Fitting a nanobody to a MoaD/ThiS family protein

A site that mixes exposed hydrophobic side chains with charged ones poses a double problem: a binder has to cover the greasy surface while leaving each nearby charge either paired or in water. The target here, a MoaD/ThiS family protein from the TACK group, offered such a site across its strands and C-terminal tail. All structures and binding effects described here were predicted by computation, and none was measured.

Target sequence: MVITVNVRFLGIFQRLSGKKFFPLELEDSATVRAVITKLTETFSNEFKEVLVDSQLDDPRPNALILVEGKEISALNGLETEVKESEEIVFVPMVHGG

Starting nanobody: EVQLVESGGGLVQPGGSLRLSCAASGFSLSDIDLIGWVRRAPGKGEELVAYLMIDRGQTWYADSVKGRFTISADISKNTAYLQMNSLRVEDTAVYYCARDADPDDDDGAYYYWGQGTLVTVSS

Residues are numbered sequentially along each chain, without an antibody scheme. At the start, the nanobody's L34 in CDR1 and Y51, M53 and W60 in CDR2 covered target L10, L64, L66, V89 and V91, while its D33, D55 and R56 met the charges of target R8, K20 and E87. CDR3 reached target I12, Q14, R15 and P92, and framework residues gathered around target V94. Each step was made on the best design so far, the parent sequence, and ranked against it.

The first step swapped M to Y at position 53, and the design ranked lower. The methionine had rested against target R8 and V89, whereas the tyrosine variant could not be placed reliably. A rigid ring may have been too bulky for a space that suited a flexible chain.

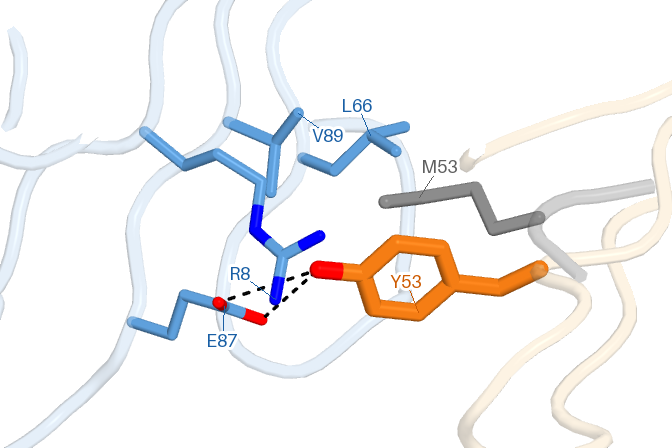
M to Y at position 53 near target R8, L66, E87 and V89, with the old side chain gray, the new one orange and target residues blue. Dashes in these pictures mark polar contacts in a single prediction; the discussion ignores those that don't recur across predictions.

Step two combined M to I at position 53, D to E at position 55 and P to I at position 103, and ranked far lower. Besides the M53 contacts, this put at risk binder D55's salt bridge to target R8 and binder P103's seat against target Q14 and R15. No dependable pose emerged, and no single swap could be blamed.

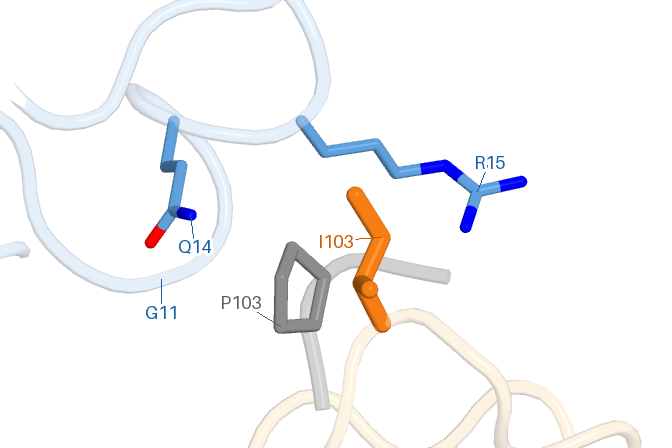
P to I at position 103, laid onto the earlier pose, with target G11, Q14 and R15.

With Q to F at position 58, step three ranked about the same. The glutamine had touched target G69; the ring also reached target E68, which gained a salt bridge from binder R56. The added contacts brought no clear benefit, and the swap was not kept.

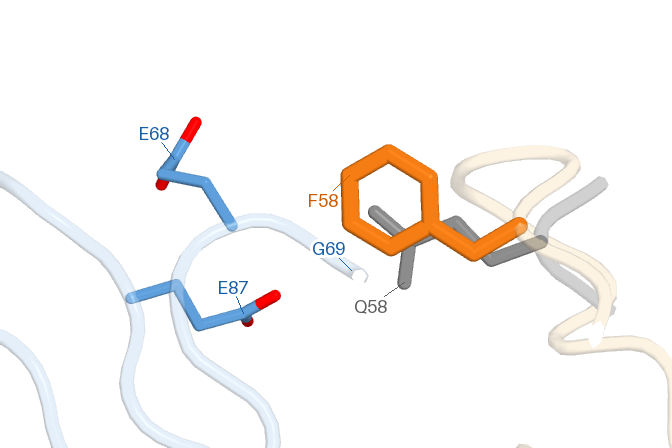
Q to F at position 58, with target E68, G69 and E87.

Step four made D to L at position 33, A to S at position 101 and P to G at position 103, and ranked far lower. Binder D33 had paired with target R8 and K20 and touched L10, while binder A101 only grazed target G11. The variant had no trustworthy pose. Lost charge pairing or a CDR3 loosened by glycine could each have contributed.

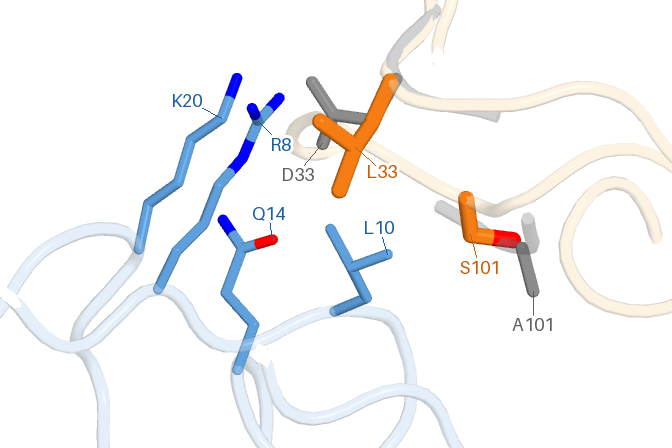
D to L at position 33 and A to S at position 101, laid onto the earlier pose, with target R8, L10, Q14 and K20.

Next came D to E at position 55, R to Y at position 56 and Y to M at position 110, which together ranked lower. The old residues had supplied, respectively, salt bridges to target R8 and E87 and a ring against target I12 and P92. The new complex was too uncertain to show which mattered.

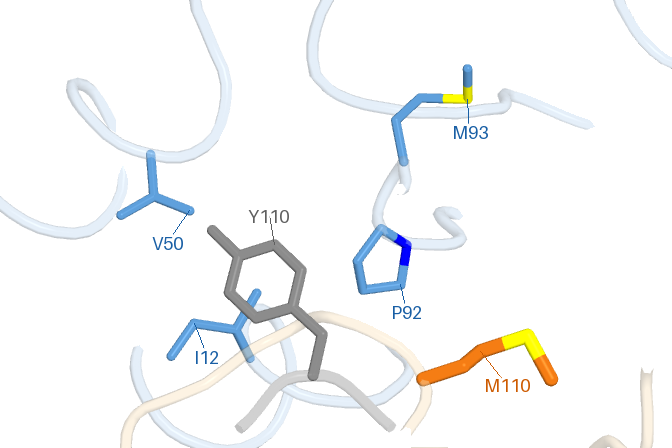
Y to M at position 110, laid onto the earlier pose, with target I12, V50, P92 and M93.

Step six, Q to H at position 58, D to Q at position 105 and D to E at position 106, ranked about level with the parent sequence. Histidine lay against target E68 and G69, as phenylalanine had. Binder residue 105 lost its backbone hydrogen bond to target R15, and residue 106 its faint touch there, so these contacts seemed dispensable. The parent sequence stayed.

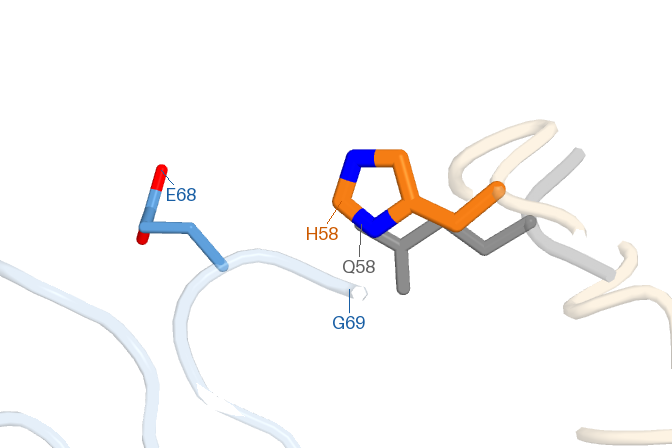
Q to H at position 58, with target E68 and G69.

In step seven, M to L at position 53, D to P at position 106 and Y to W at position 111 left the ranking essentially unchanged. Leucine gave up target R8 and V89 and merely brushed L66 and G69, while proline stayed marginal at target R15. Tryptophan kept the tyrosine's contact with target V94 and hydrogen bond to the P92 backbone, and added V91. Gains and losses may have cancelled, and the set was not kept.

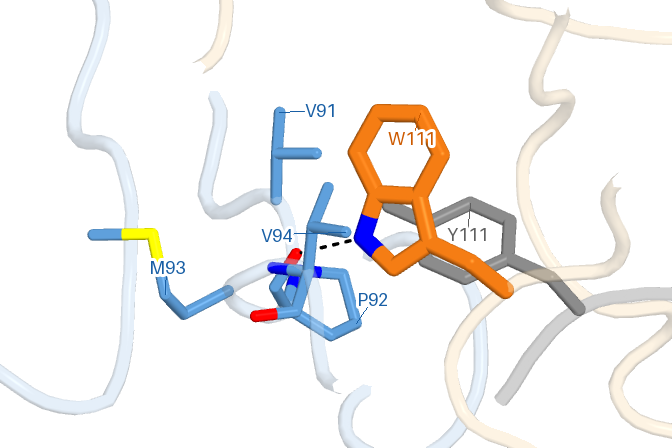
Y to W at position 111, with target V91, P92, M93 and V94.

Swapping L to R at position 34 in step eight ranked far lower. The leucine had sat against target L10, and the arginine variant found no convincing pose. Pushing a long, charged side chain onto hydrophobic surface was the likely cost.

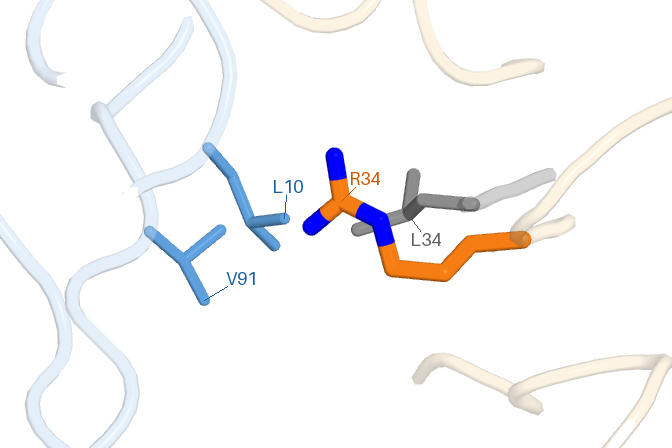
L to R at position 34, with target L10 and V91.

Step nine tried D to P at position 106 alone and ranked about the same. The aspartate had only skimmed target R15, and proline made no lasting contact, as might be expected at the edge of an interface. The parent sequence was retained.

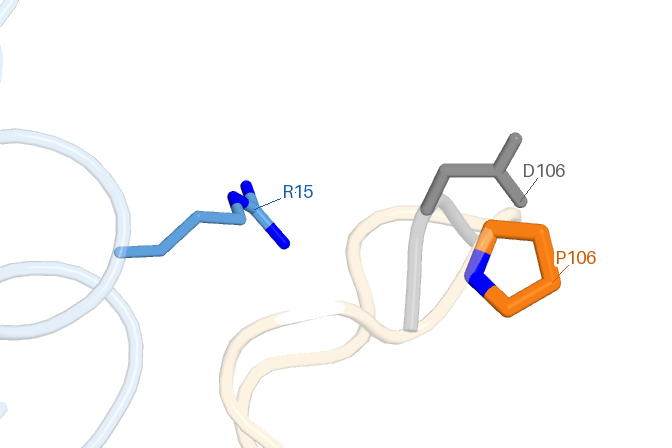
D to P at position 106, with target R15.

Step ten combined M to L at position 53, D to V at position 100 and Y to W at position 111, and ranked higher. Binder D100 had made no stable contact, but valine settled against target L10 and P92. Binder W111 again added target V91, while binder L53 made only glancing contacts. Elsewhere, binder Y51 and Q58 gained hydrogen bonds to the backbones of target G69 and E68, binder R56 paired with target E68, and binder L34 left target L10.

Since the other two swaps had been neutral in step seven, alongside a proline that was neutral alone, the comparison pointed to valine, at least in their company. It plausibly helped by replacing a charge beside hydrophobic surface. All three swaps entered the parent sequence.

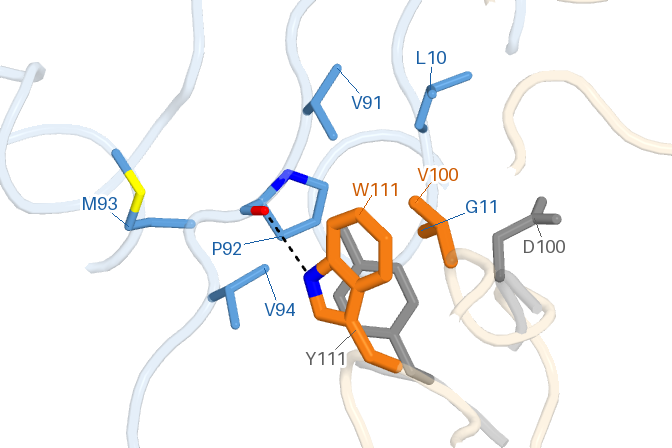
Y to W at position 111 and D to V at position 100, with target L10, G11 and V91 through V94.

D to S at position 107, in step eleven, made no real difference to the ranking. Neither residue held any persistent contact with the target, and the aspartate stayed.

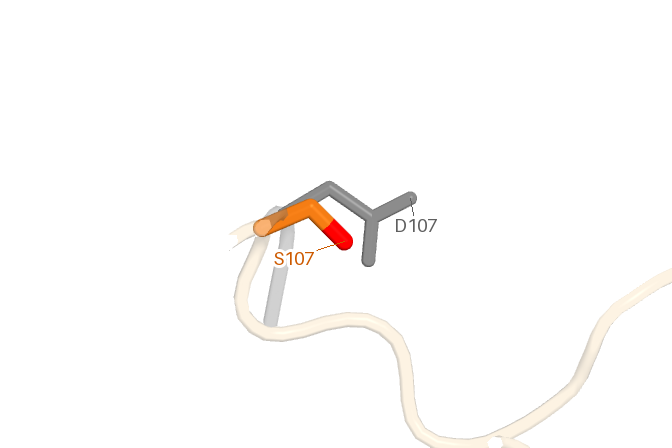
D to S at position 107, with no target residue near enough to draw.

Step twelve swapped R to N at position 56 and ranked higher. The arginine had formed salt bridges with target E68 and E87, whereas asparagine only grazed target R8. Binder D33 lost its bridge to R8, and the new hydrogen bonds from binder Y51 and Q58 disappeared. In exchange, binder L34, Y51 and L53 closed onto target L10, V91 and R8, respectively. Closer packing may have outweighed the polar losses, perhaps helped by removing a positive charge that had lain near R8 in the starting design. The swap was carried forward.

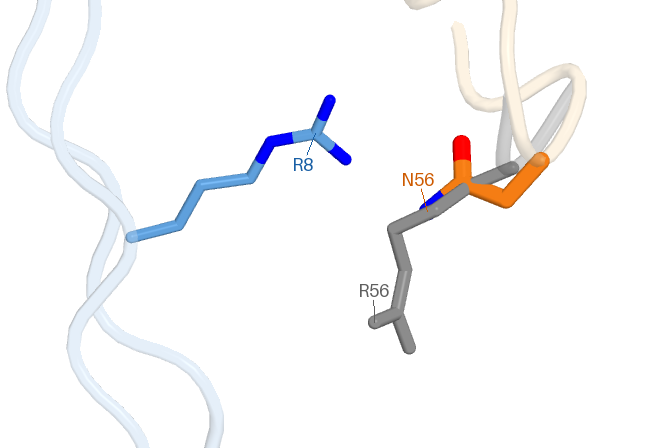
R to N at position 56 beside target R8, with the old binder laid onto the new pose.

After P to Q at position 103 in step thirteen, the design ranked about level. Proline had leaned on target Q14 and R15; glutamine scarcely reached Q14, and binder E46 lost a hydrogen bond to the backbone of target G96. The proline stayed, but it looked inessential here, a caution against blaming this position for steps two and four.

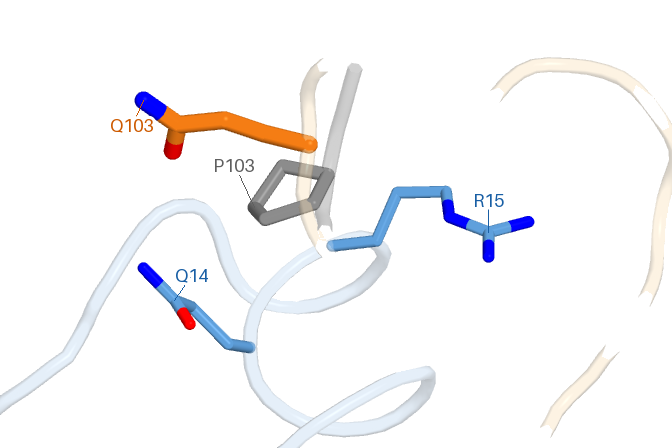
P to Q at position 103, with target Q14 and R15.

Step fourteen, W to L at position 111, ranked far lower. Leucine made a backbone hydrogen bond with target P92 and touched M93, but abandoned the tryptophan's contacts with target V91 and V94. Binder L34 and V100 also came away from target L10 and G11. New polar links from CDR3 to target I12 and R15 did not compensate, suggesting that this spot needed a broad aromatic face.

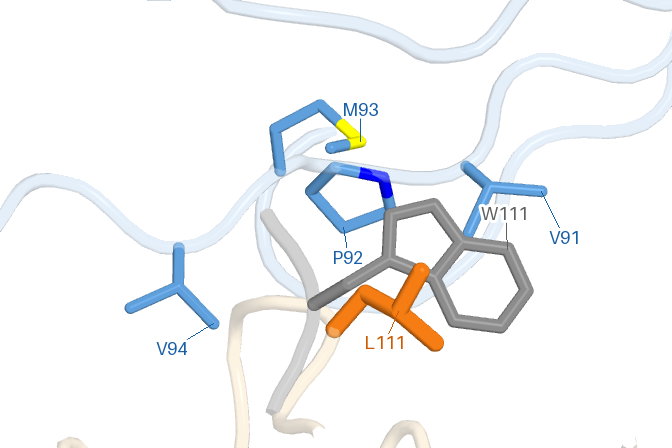
W to L at position 111 near target V91 through V94, with the old binder laid onto the new pose.

Step fifteen swapped D to K at position 55, and the design ranked far lower. In the parent sequence the aspartate bridged target R8 and K20; with lysine, the complex could not be modelled with confidence. Repulsion from those basic residues was the natural reading.

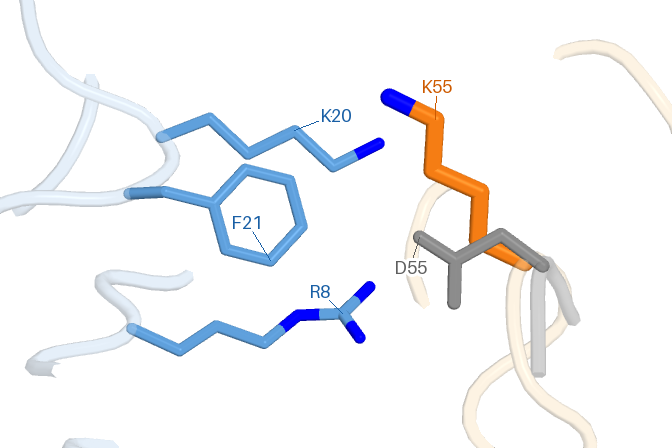
D to K at position 55, laid onto the earlier pose, with target R8, K20 and F21.

Together, Y to F at position 51, V to W at position 100 and D to Q at position 102 ranked far lower in step sixteen. Phenylalanine kept the contacts with target L66 and V91, and binder residue 102 remained unengaged. Tryptophan spread beyond target G11 onto L10, V91 and P92, while binder L34 and W111 lost their hold on V91. It may have crowded out its neighbours, although the missing hydroxyl at position 51 could also have mattered.

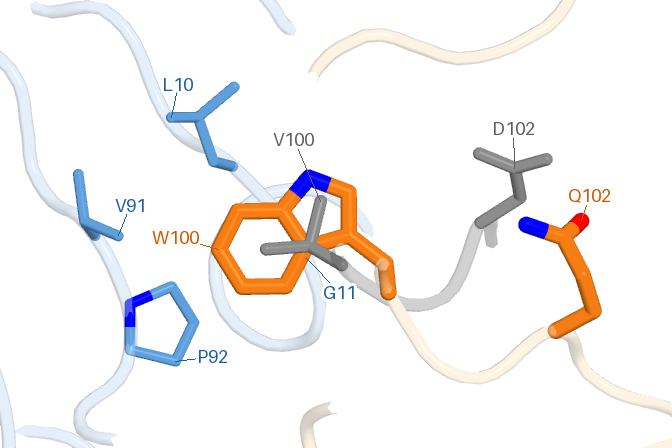
V to W at position 100 and D to Q at position 102, with target L10, G11, V91 and P92.

Step seventeen made L to D at position 34, L to D at position 53 and W to Y at position 111, and ranked far lower. The old residues had covered target R8, L10, V91 and V94, and no reliable pose remained. Tyrosine had served at position 111 in the starting design, so carboxylates facing hydrophobic surface were the likelier cause, though neither was tested alone.

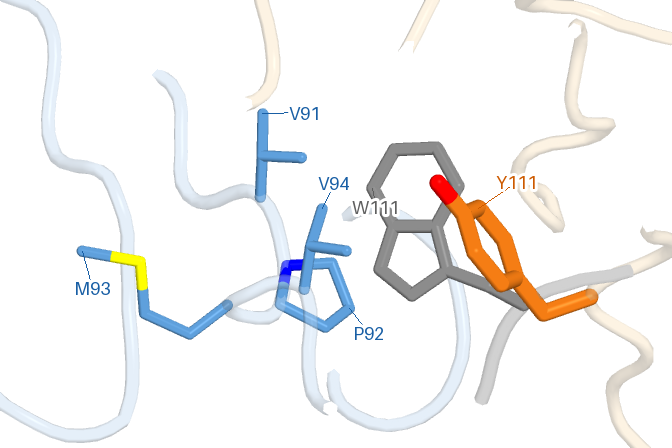
W to Y at position 111, laid onto the earlier pose, with target V91 through V94.

With Y to F at position 110, step eighteen ranked far lower. Tyrosine had lain against target I12 and P92, but phenylalanine kept no consistent contact, and binder E46 and V100 lost their links to target G96 and G11. The hydroxyl had shown no hydrogen bond to the target, so the contacts did not explain why the ring depended on it.

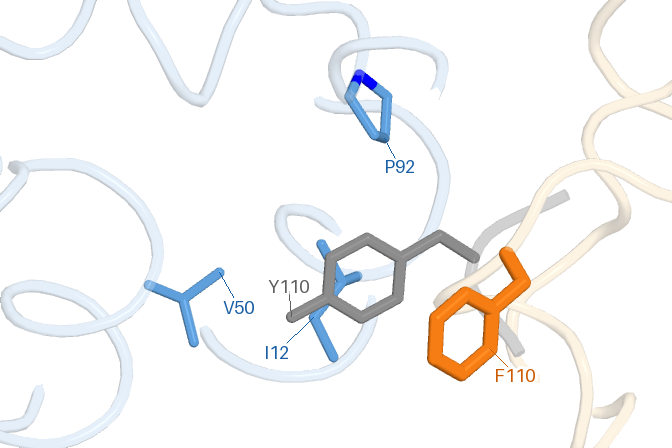
Y to F at position 110, with target I12, V50 and P92.

Step nineteen swapped Y to L at position 51 and ranked far lower. The ring had covered target L66 and V91, whereas leucine only skimmed L64 and V91. Binder W60 picked up target E71 and binder V100 shifted from target G11 to P92, but the shorter side chain probably left the strands poorly covered.

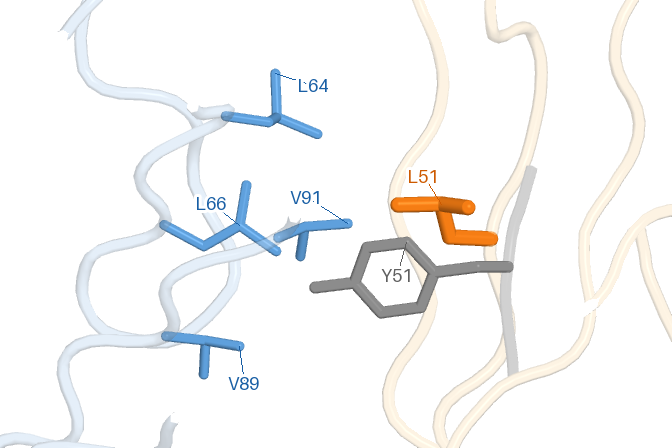
Y to L at position 51, with target L64, L66, V89 and V91.

The best design overall came from step twelve, carrying M to L at position 53, R to N at position 56, D to V at position 100 and Y to W at position 111. It ranked far higher than the start, and its interface was predicted with moderate confidence.

Final nanobody: EVQLVESGGGLVQPGGSLRLSCAASGFSLSDIDLIGWVRRAPGKGEELVAYLLIDNGQTWYADSVKGRFTISADISKNTAYLQMNSLRVEDTAVYYCARVADPDDDDGAYWYWGQGTLVTVSS

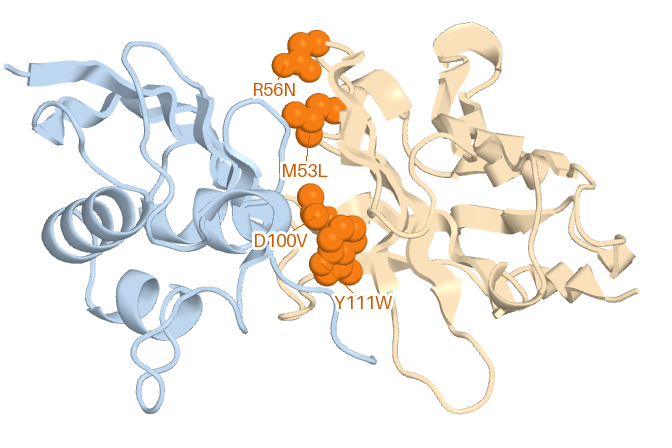
The whole final complex, with the target pale blue, the binder pale orange and side chains that differ from the start as orange spheres.

For this target, the predictions favored a closely fitted hydrophobic centre. On the binder, that meant leucine at position 34 over target L10 and V91, tyrosine at 51 over target L66 and V91, and modest aliphatic side chains at 53 and 100. They also favored tyrosine specifically at 110, against target I12 and P92, and an aromatic residue at 111 that covered target V94 and hydrogen bonded to the P92 backbone, with tryptophan reaching V91 too. Binder W60 on target L64 and L66, and binder E46, L48 and W113 around target V94, completed the modelled interface but were never varied.

At the charged edge, the preferred design set aspartate at 55 against target R8 and K20, aspartate at 33 against K20, and neutral asparagine in place of arginine at 56. Binder positions 58, 103 and 105 through 107 tolerated some swaps without benefit. The predictions argued against positive charge at 34 or 55, leucine in place of the rings at 51 or 111, removal of the hydroxyl at 110, and a bulky ring at 53 or, less certainly, at 100.